The starting design was a 123-residue nanobody lying against a mostly helical surface of its target, a MalT-like TPR region domain-containing protein from leotiomyceta.

Target sequence: MCQRALLGYEKACGPNHTSTLNVVDTFGLLYKFQGNLDEAEKMYQRALQGYEKALGLENVARYRPALVTIENLGDLFAAQERLGEAKEMYSRACTCFQALLGPSSDICQRLERRLASLDAT

Starting design: AVQLQASGGGFVQPGGSLRLSCAASGFTPGISLMGWFRQAPGKEREFVSAILWISGITYYADSVKGRFTISRDNSKNTVYLQMNSLRAEDTATYYCAAISNNPYRGEPGTIYWGQGTQVTVSS

This is the structural model for those sequences.
Amino acid sequence: MCQRALLGYEKACGPNHTSTLNVVDTFGLLYKFQGNLDEAEKMYQRALQGYEKALGLENVARYRPALVTIENLGDLFAAQERLGEAKEMYSRACTCFQALLGPSSDICQRLERRLASLDAT
Amino acid sequence: AVQLQASGGGFVQPGGSLRLSCAASGFTPGISLMGWFRQAPGKEREFVSAILWISGITYYADSVKGRFTISRDNSKNTVYLQMNSLRAEDTATYYCAAISNNPYRGEPGTIYWGQGTQVTVSS
């Protein structure tokens, strides 16, 4: 029944519309905090794949909500001790945000700290 | 400082009703979702209901669908849970939760928890 409102967005906007994908990402966060990590990953992967289909890879690299989904995948992988996968997601998000905002931005500094914490463990 | 203040718990007989409320402060701007979880003694915390803040779209656990209604007042940053047809199995500590994110600014979401309010359904 958590899926019922998502179906409403899919019917109104389409399954890959950015409004629908923002809702899919929010369900990923909700599932993560329920401890349902498998469903959280399914939601984040669906959101990312949907952004890629809707925007193409070049535009995903410049679309902040998509980069947040990539960071959310990194956080999810880190929480599961999947450190190589977490590093891959954080590195991808960091590279894109550096190009978009510059390396001095608070967002880039946050991602650099997350990457550094993975290497220290 | 971010705070969630939940209230409205109490003792009620089976079949009775209660209305919980949870006021949020320190979130301005950035609430994307608010909701309710519950935890009975010896059990894991479980999802009860949530509402998307902007759209007002609602979600319910199967165990409460048709009996509980979530609503919100955006002007007061407050979420409500109307609980009807209460059963003994609804006895739990109820926790308000809020998700704050701003994906358009590149900020991932964080979940914040309020203090619990006790709901006891007993004859």

All structures and binding effects were computed, and none was tested experimentally. Numbering is sequential along each chain and follows no antibody scheme.

The binder leaned mainly on CDR3. Its I99 rested on target L29, P103 on target P65 and V68, P108 on target E71 and R110, and I111 on target F33. Binder Y104 touched target P65 and hydrogen-bonded to N22, while the binder's G106 backbone bonded to target R110. Outside that loop, CDR2 Y59 met target C2 and F27, and framework F47 met target Q34.

The first mutant of the binder was S55D+G106E+E107D. S55 had no stable partner, G106 bonded to target R110, and E107 grazed target V68. With these edits, the binder ended up binding far worse in the prediction. No reliable pose emerged, so contacts could not show which edit was responsible.

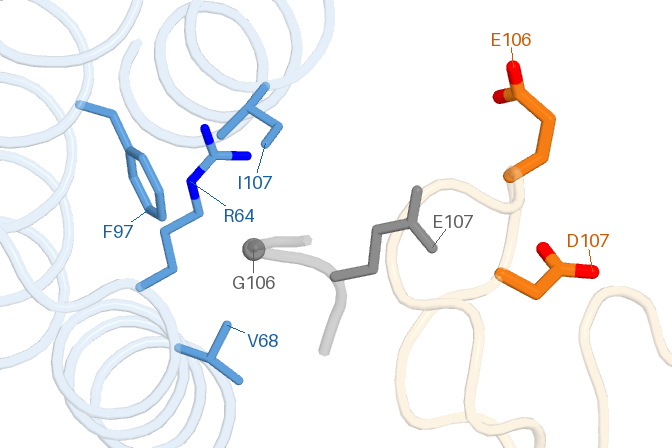
G106E+E107D overlaid on the earlier pose near target R64, V68, F97 and I107, with old side chains gray, new ones orange and target residues blue. Dashes in these pictures mark polar contacts in a single prediction; the discussion ignores those that don't recur across predictions.

L33S+P103L+G106V changed L33, which lacked a lasting contact, P103, which lay on target P65 and V68, and G106, the partner of target R110. In predicted binding, this made the binder far inferior to the starting design. It could not be placed confidently. Replacing both a proline and a glycine may have altered the shape of CDR3.

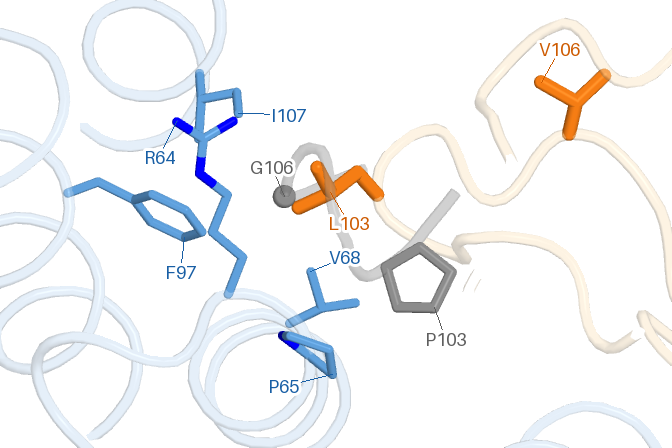
P103L+G106V near target R64, P65, V68, F97 and I107.

S32E replaced a CDR1 serine that had no regular contact with the target. The mutant's affinity was estimated to be higher than that of the starting design, and the edit was carried forward. E32 just reached target T26. The longer polar side chain may have helped, though so light a contact explained little.

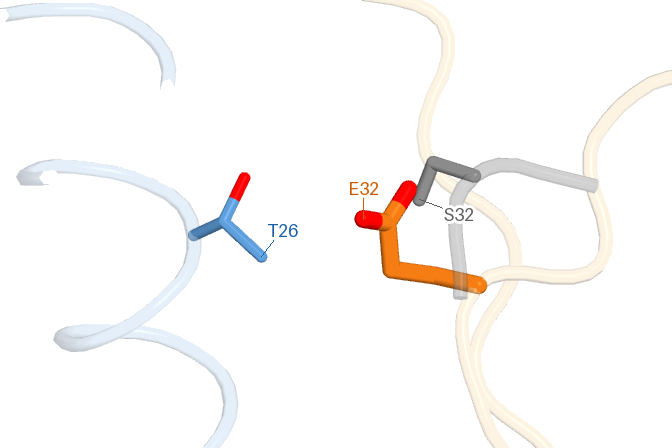
S32E beside target T26.

S55D+I57S+N101D altered two CDR2 residues without steady partners, along with N101, which now rested on target L29. Taken together, the edits appeared to strongly disfavor modelled binding relative to the best design so far. No dependable pose was found, leaving the cause open.

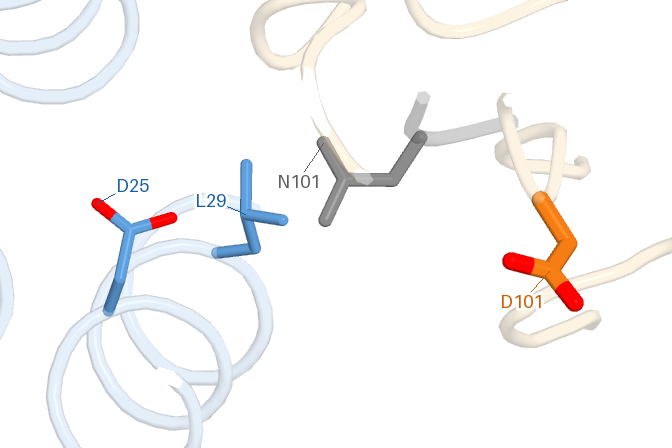
N101D overlaid on the earlier pose near target D25 and L29.

N101D+P103R+I111E changed three CDR3 contacts: N101 on target L29, P103 on target P65 and V68, and I111 on target F33. The binder ended up with better predicted binding, and this became the best design so far.

R103 formed a salt bridge with target D25, hydrogen-bonded to target T26 and the N22 backbone, and lay against N22 and P65. D101 lost its contact, while E111 stayed on target F33. Binder E32 gained a hydrogen bond to target T26 but sat near the like charge of D25. Arginine plausibly suited this spot because its long stem could cover nonpolar surface while its charged tip reached the acid, although its contribution was not isolated.

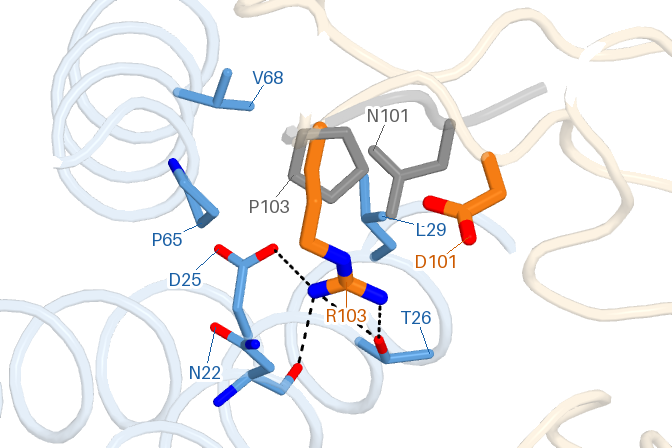
P103R+N101D among target N22, D25, T26, L29, P65 and V68.

L52K replaced a CDR2 leucine nestled against target T26 and F27. In terms of modelled binding, it made the binder far inferior to the best design so far. K52 hydrogen-bonded to target T26 but left F27, the pose shifted, and binder E32 lost its hold on target T26. A charged tip probably fitted poorly where leucine had covered an aromatic ring.

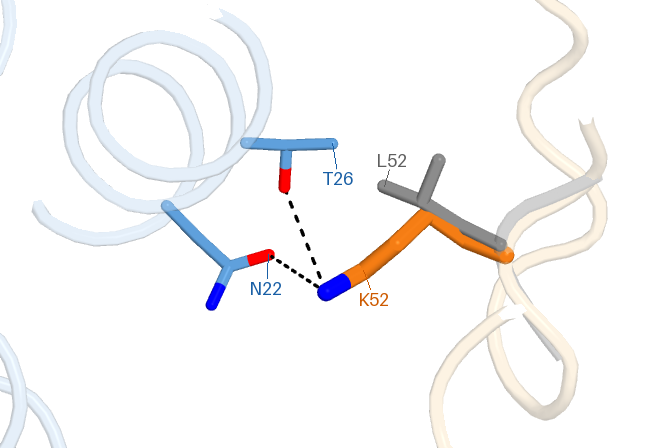
L52K near target N22 and T26, with the old binder overlaid on the new pose.

In I57S+N102D+E111L, the old I57 had touched target A5, Y9 and F27, N102 had no settled partner, and E111 had lain on target F33. Affinity was estimated to be lower than that of the best design so far. S57 kept only target A5, D102 remained unengaged, and L111 still met target F33. Reduced nonpolar packing in CDR2 was one possible cost, but the other edits could also have mattered.

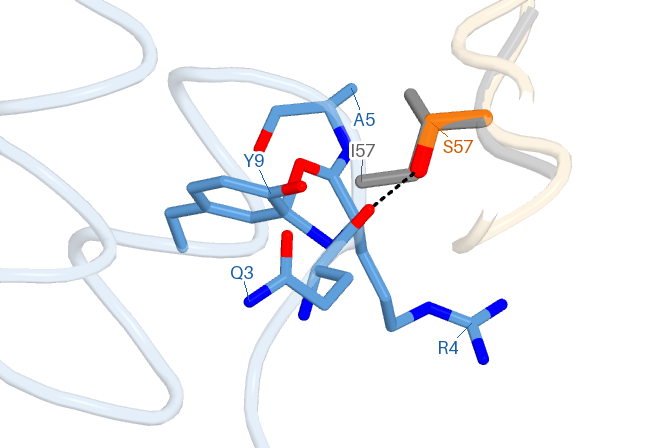
I57S near target Q3, R4, A5 and Y9, with the old binder overlaid on the new pose.

G109P replaced a CDR3 glycine that made no consistent contact. Taken on its own, it appeared to strongly disfavor predicted binding. P109 reached target L29, but binder L33 came away from target L30 and binder L52 from target T26. The stiffer backbone may have changed how the other loops were seated.

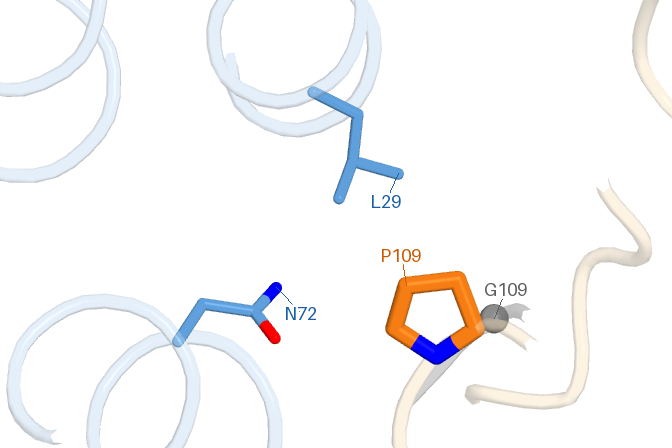
G109P beside target L29 and N72.

E32L+L33Y+I99V came next. E32 had bonded to target T26 and touched L29, close to acidic D25; L33 had covered target L30 and F33; and I99 had met target F33. The binder ended up with worse computed binding than the best design so far. L32 touched target T26 without a hydrogen bond, Y33 kept the old partners, and V99 lost contact. Binder R103 and R105 also lost their bonds to target T26 and R64, respectively. These losses probably outweighed any relief of charge repulsion.

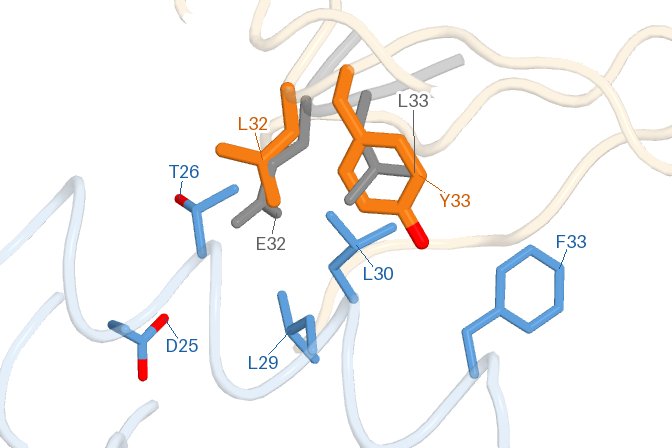
L33Y+E32L near target D25, T26, L29, L30 and F33.

S100I changed a CDR3 serine with no persistent target contact. For binding, it was predicted to make the binder far inferior to the best design so far. I100 found no partner either, while binder S55 and I57 left target Y9 and binder F47 left target L30. The effect was presumably indirect, perhaps through a bulky branched side chain reshaping the loop.

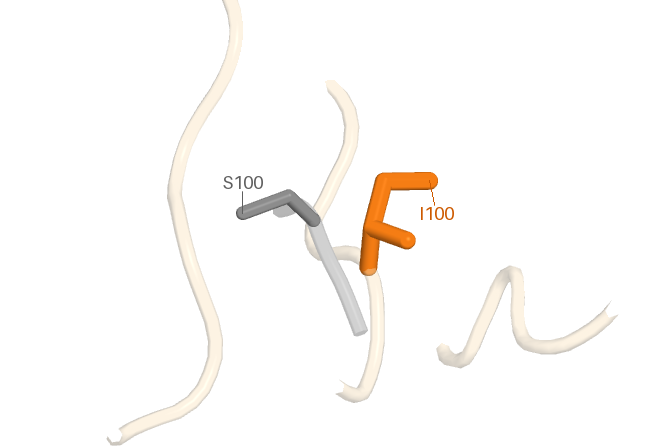
S100I, with no target residue near enough to draw.

Y104L+R105D+E107D altered Y104, which bonded to target N22 and touched P65, R105, whose backbone bonded to target R64, and E107, which rested on target I107. Affinity was estimated to be far lower than that of the best design so far. The mutant had no trustworthy pose. Leucine lacks tyrosine's ring and hydroxyl, and the charge at binder position 105 was reversed, so several causes were plausible.

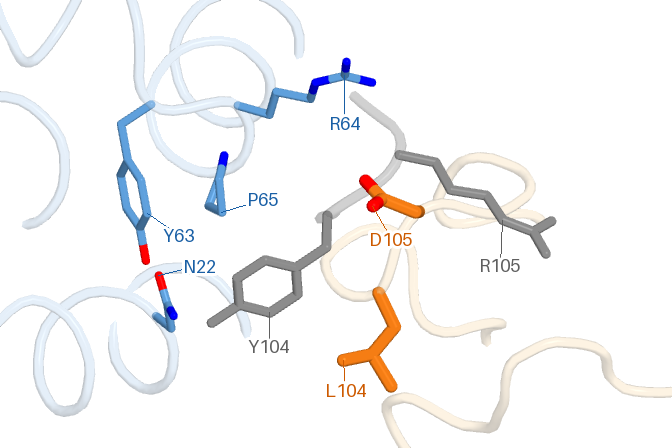
Y104L+R105D overlaid on the earlier pose near target N22, Y63, R64 and P65.

L52V shortened the leucine lying on target T26 and F27. Taken on its own, it appeared roughly neutral for modelled binding and was not carried forward. V52 kept both partners. Set beside the lysine result, this suggested that nonpolar character mattered more here than exact length.

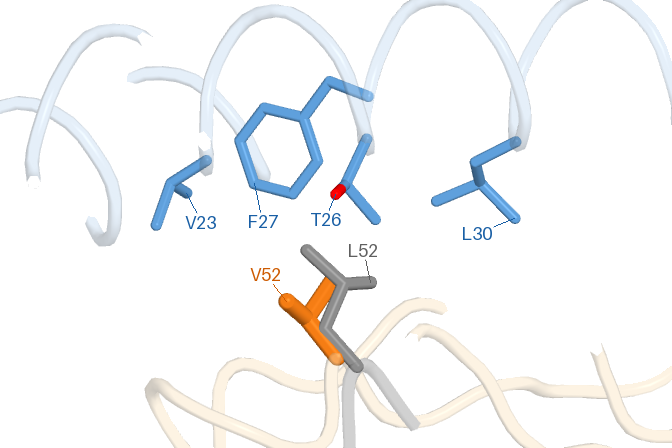
L52V among target V23, T26, F27 and L30.

Y59F+E107D+E111D made three conservative changes: to Y59 on target M1 and L30, E107 on target I107, and E111 on target F33. The binder ended up with far worse predicted binding than the best design so far. No convincing pose remained to explain why removing a hydroxyl and shortening two acids cost so much.

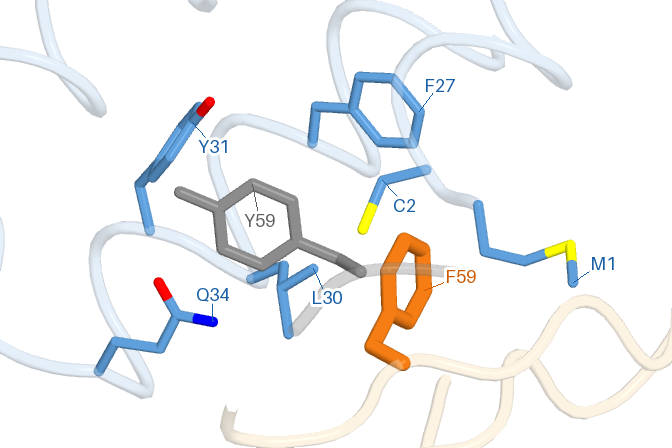
Y59F near target M1, C2, F27, L30, Y31 and Q34.

N102D, now alone, added a negative charge at a position with no stable partner. In expected binding, it made the binder inferior to the best design so far. D102 remained unengaged, and neighboring contacts shifted both ways without offering a clear explanation. This edit might therefore have accounted for the earlier decline with I57S+N102D+E111L.

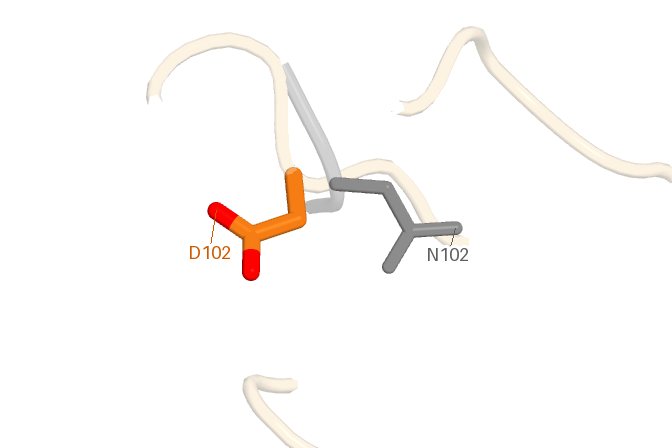
N102D, with no target residue within drawing range.

R105M+G106S+E107D changed the stretch where the R105 and G106 backbones bonded to target R64 and R110, respectively, and E107 touched target I107. The mutant's affinity was estimated to be far below that of the best design so far. Its placement was uncertain. The loop may have needed glycine's backbone freedom, though E107D had also accompanied a lost pose every time it appeared.

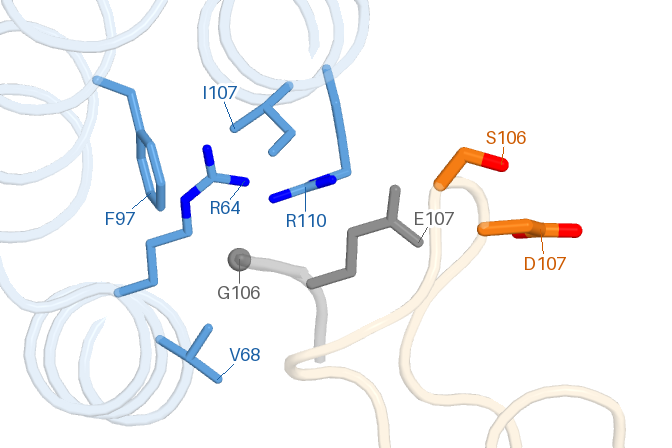
G106S+E107D overlaid on the earlier pose near target R64, V68, F97, I107 and R110.

S55D+I57S+G109P changed S55, by now against target Y9, I57, on target A5, Y9 and F27, and the unengaged G109. Taken together, the edits appeared to favor predicted binding, and the mutant became the best design so far.

D55 touched target A5 and hydrogen-bonded to its backbone, S57 brushed target R4, and P109 lay on target L29. Binder I54 took up contact with target Y9, and binder R103 added target V68. Each edit had previously appeared in a poorer mutant, G109P by itself. The altered CDR2 may have accommodated the stiffer CDR3, making the benefit depend on the combination.

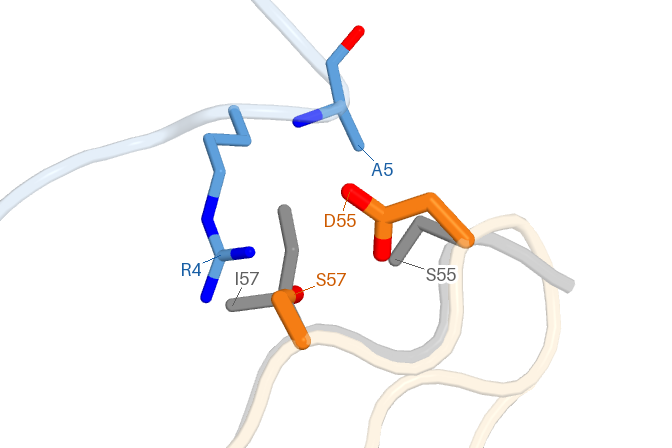
I57S+S55D near target R4 and A5, with the old binder overlaid on the new pose.

R103I+G106D+E107F replaced R103, which engaged target N22, D25, T26, P65 and V68, G106, bonded to target R110, and E107, which skimmed target V68 and R110. The binder ended up with far worse modelled binding than the best design so far. I103 held no steady contact, the D106 backbone bonded to target R64 instead, and F107 only grazed target R64 and V68. Binder Y104 also lost target N22 and P65. Dismantling this polar network was a likely cause, though no single edit could be blamed.

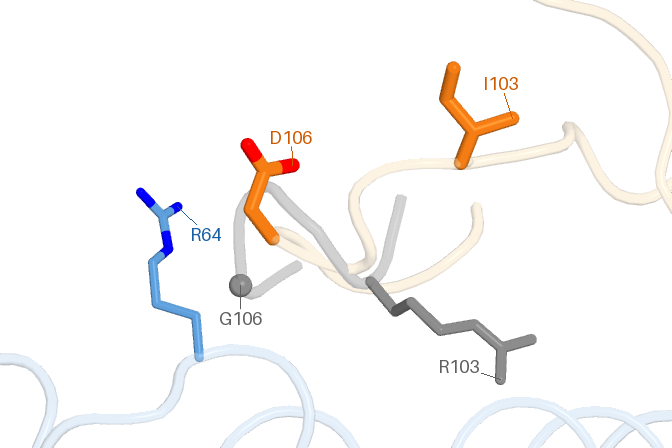
R103I+G106D near target R64, with the old binder overlaid on the new pose.

E32N+P108R+E111F changed E32, bonded to target T26, P108, on target E71 and R110, and E111, on target F33. In terms of predicted binding, it made the binder inferior to the best design so far. N32 and F111 kept those partners, while R108 formed salt bridges with target E71 and D75 but approached positive R114. That repulsion, or the loss of proline's rigidity, may have outweighed the new bridges.

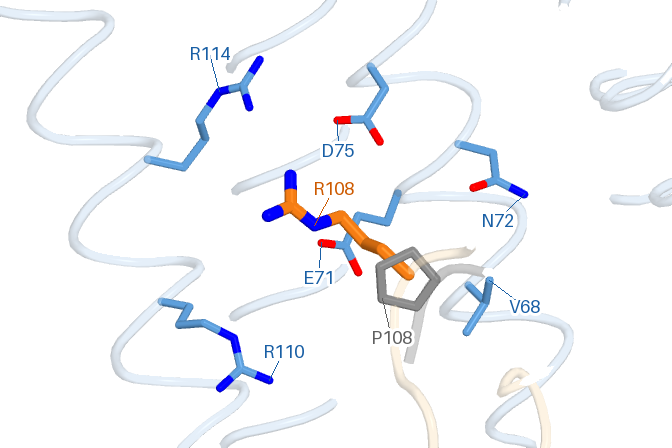
P108R among target V68, E71, N72, D75, R110 and R114.

The best design overall carried S32E+S55D+I57S+N101D+P103R+G109P+I111E. It had a confidently modelled interface and was predicted to bind far better than the starting design.

Final design: AVQLQASGGGFVQPGGSLRLSCAASGFTPGIELMGWFRQAPGKEREFVSAILWIDGSTYYADSVKGRFTISRDNSKNTVYLQMNSLRAEDTATYYCAAISDNRYRGEPPTEYWGQGTQVTVSS

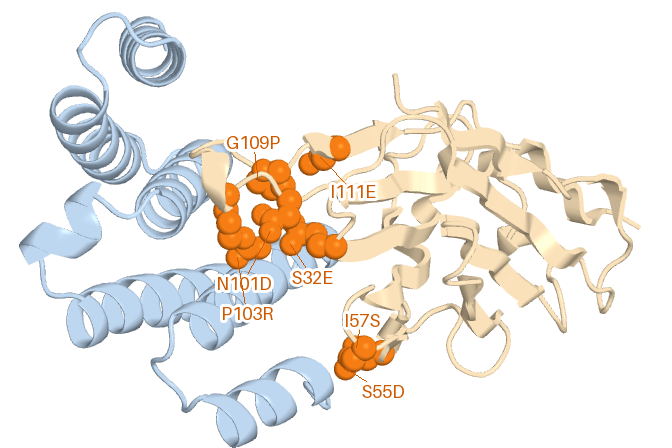
The whole final complex, with the target pale blue, the binder pale orange and side chains that differ from the start shown as orange spheres.

For this target, the predictions favored a polar anchor beside a broad nonpolar contact. The anchor paired a long positive side chain, binder R103, with target D25, supported by hydrogen bonds from binder Y104 to target N22 and binder E32 to target T26. Hydrophobic or aromatic binder residues L33, F37, F47, L52, Y59 and I99 covered target F27, L29, L30 and F33, with valine tolerated at position 52. Binder E111 also lay on target F33, so that contact did not require a hydrophobic residue.

The predictions also favored preserving the CDR3 turn, where the R105 and G106 backbones held target R64 and R110 and P108 rested on target E71 and R110. Proline at binder position 109, against target L29, was favored only alongside the small polar D55 and S57 near target A5 and R4. The clearest things to avoid in the binder were lysine at 52, isoleucine at 100, aspartate at 102 and G109P alone. Every mutant that replaced G106 or E107 was also predicted to bind far worse, always with other edits present, so keeping glycine and glutamate there was the safer choice.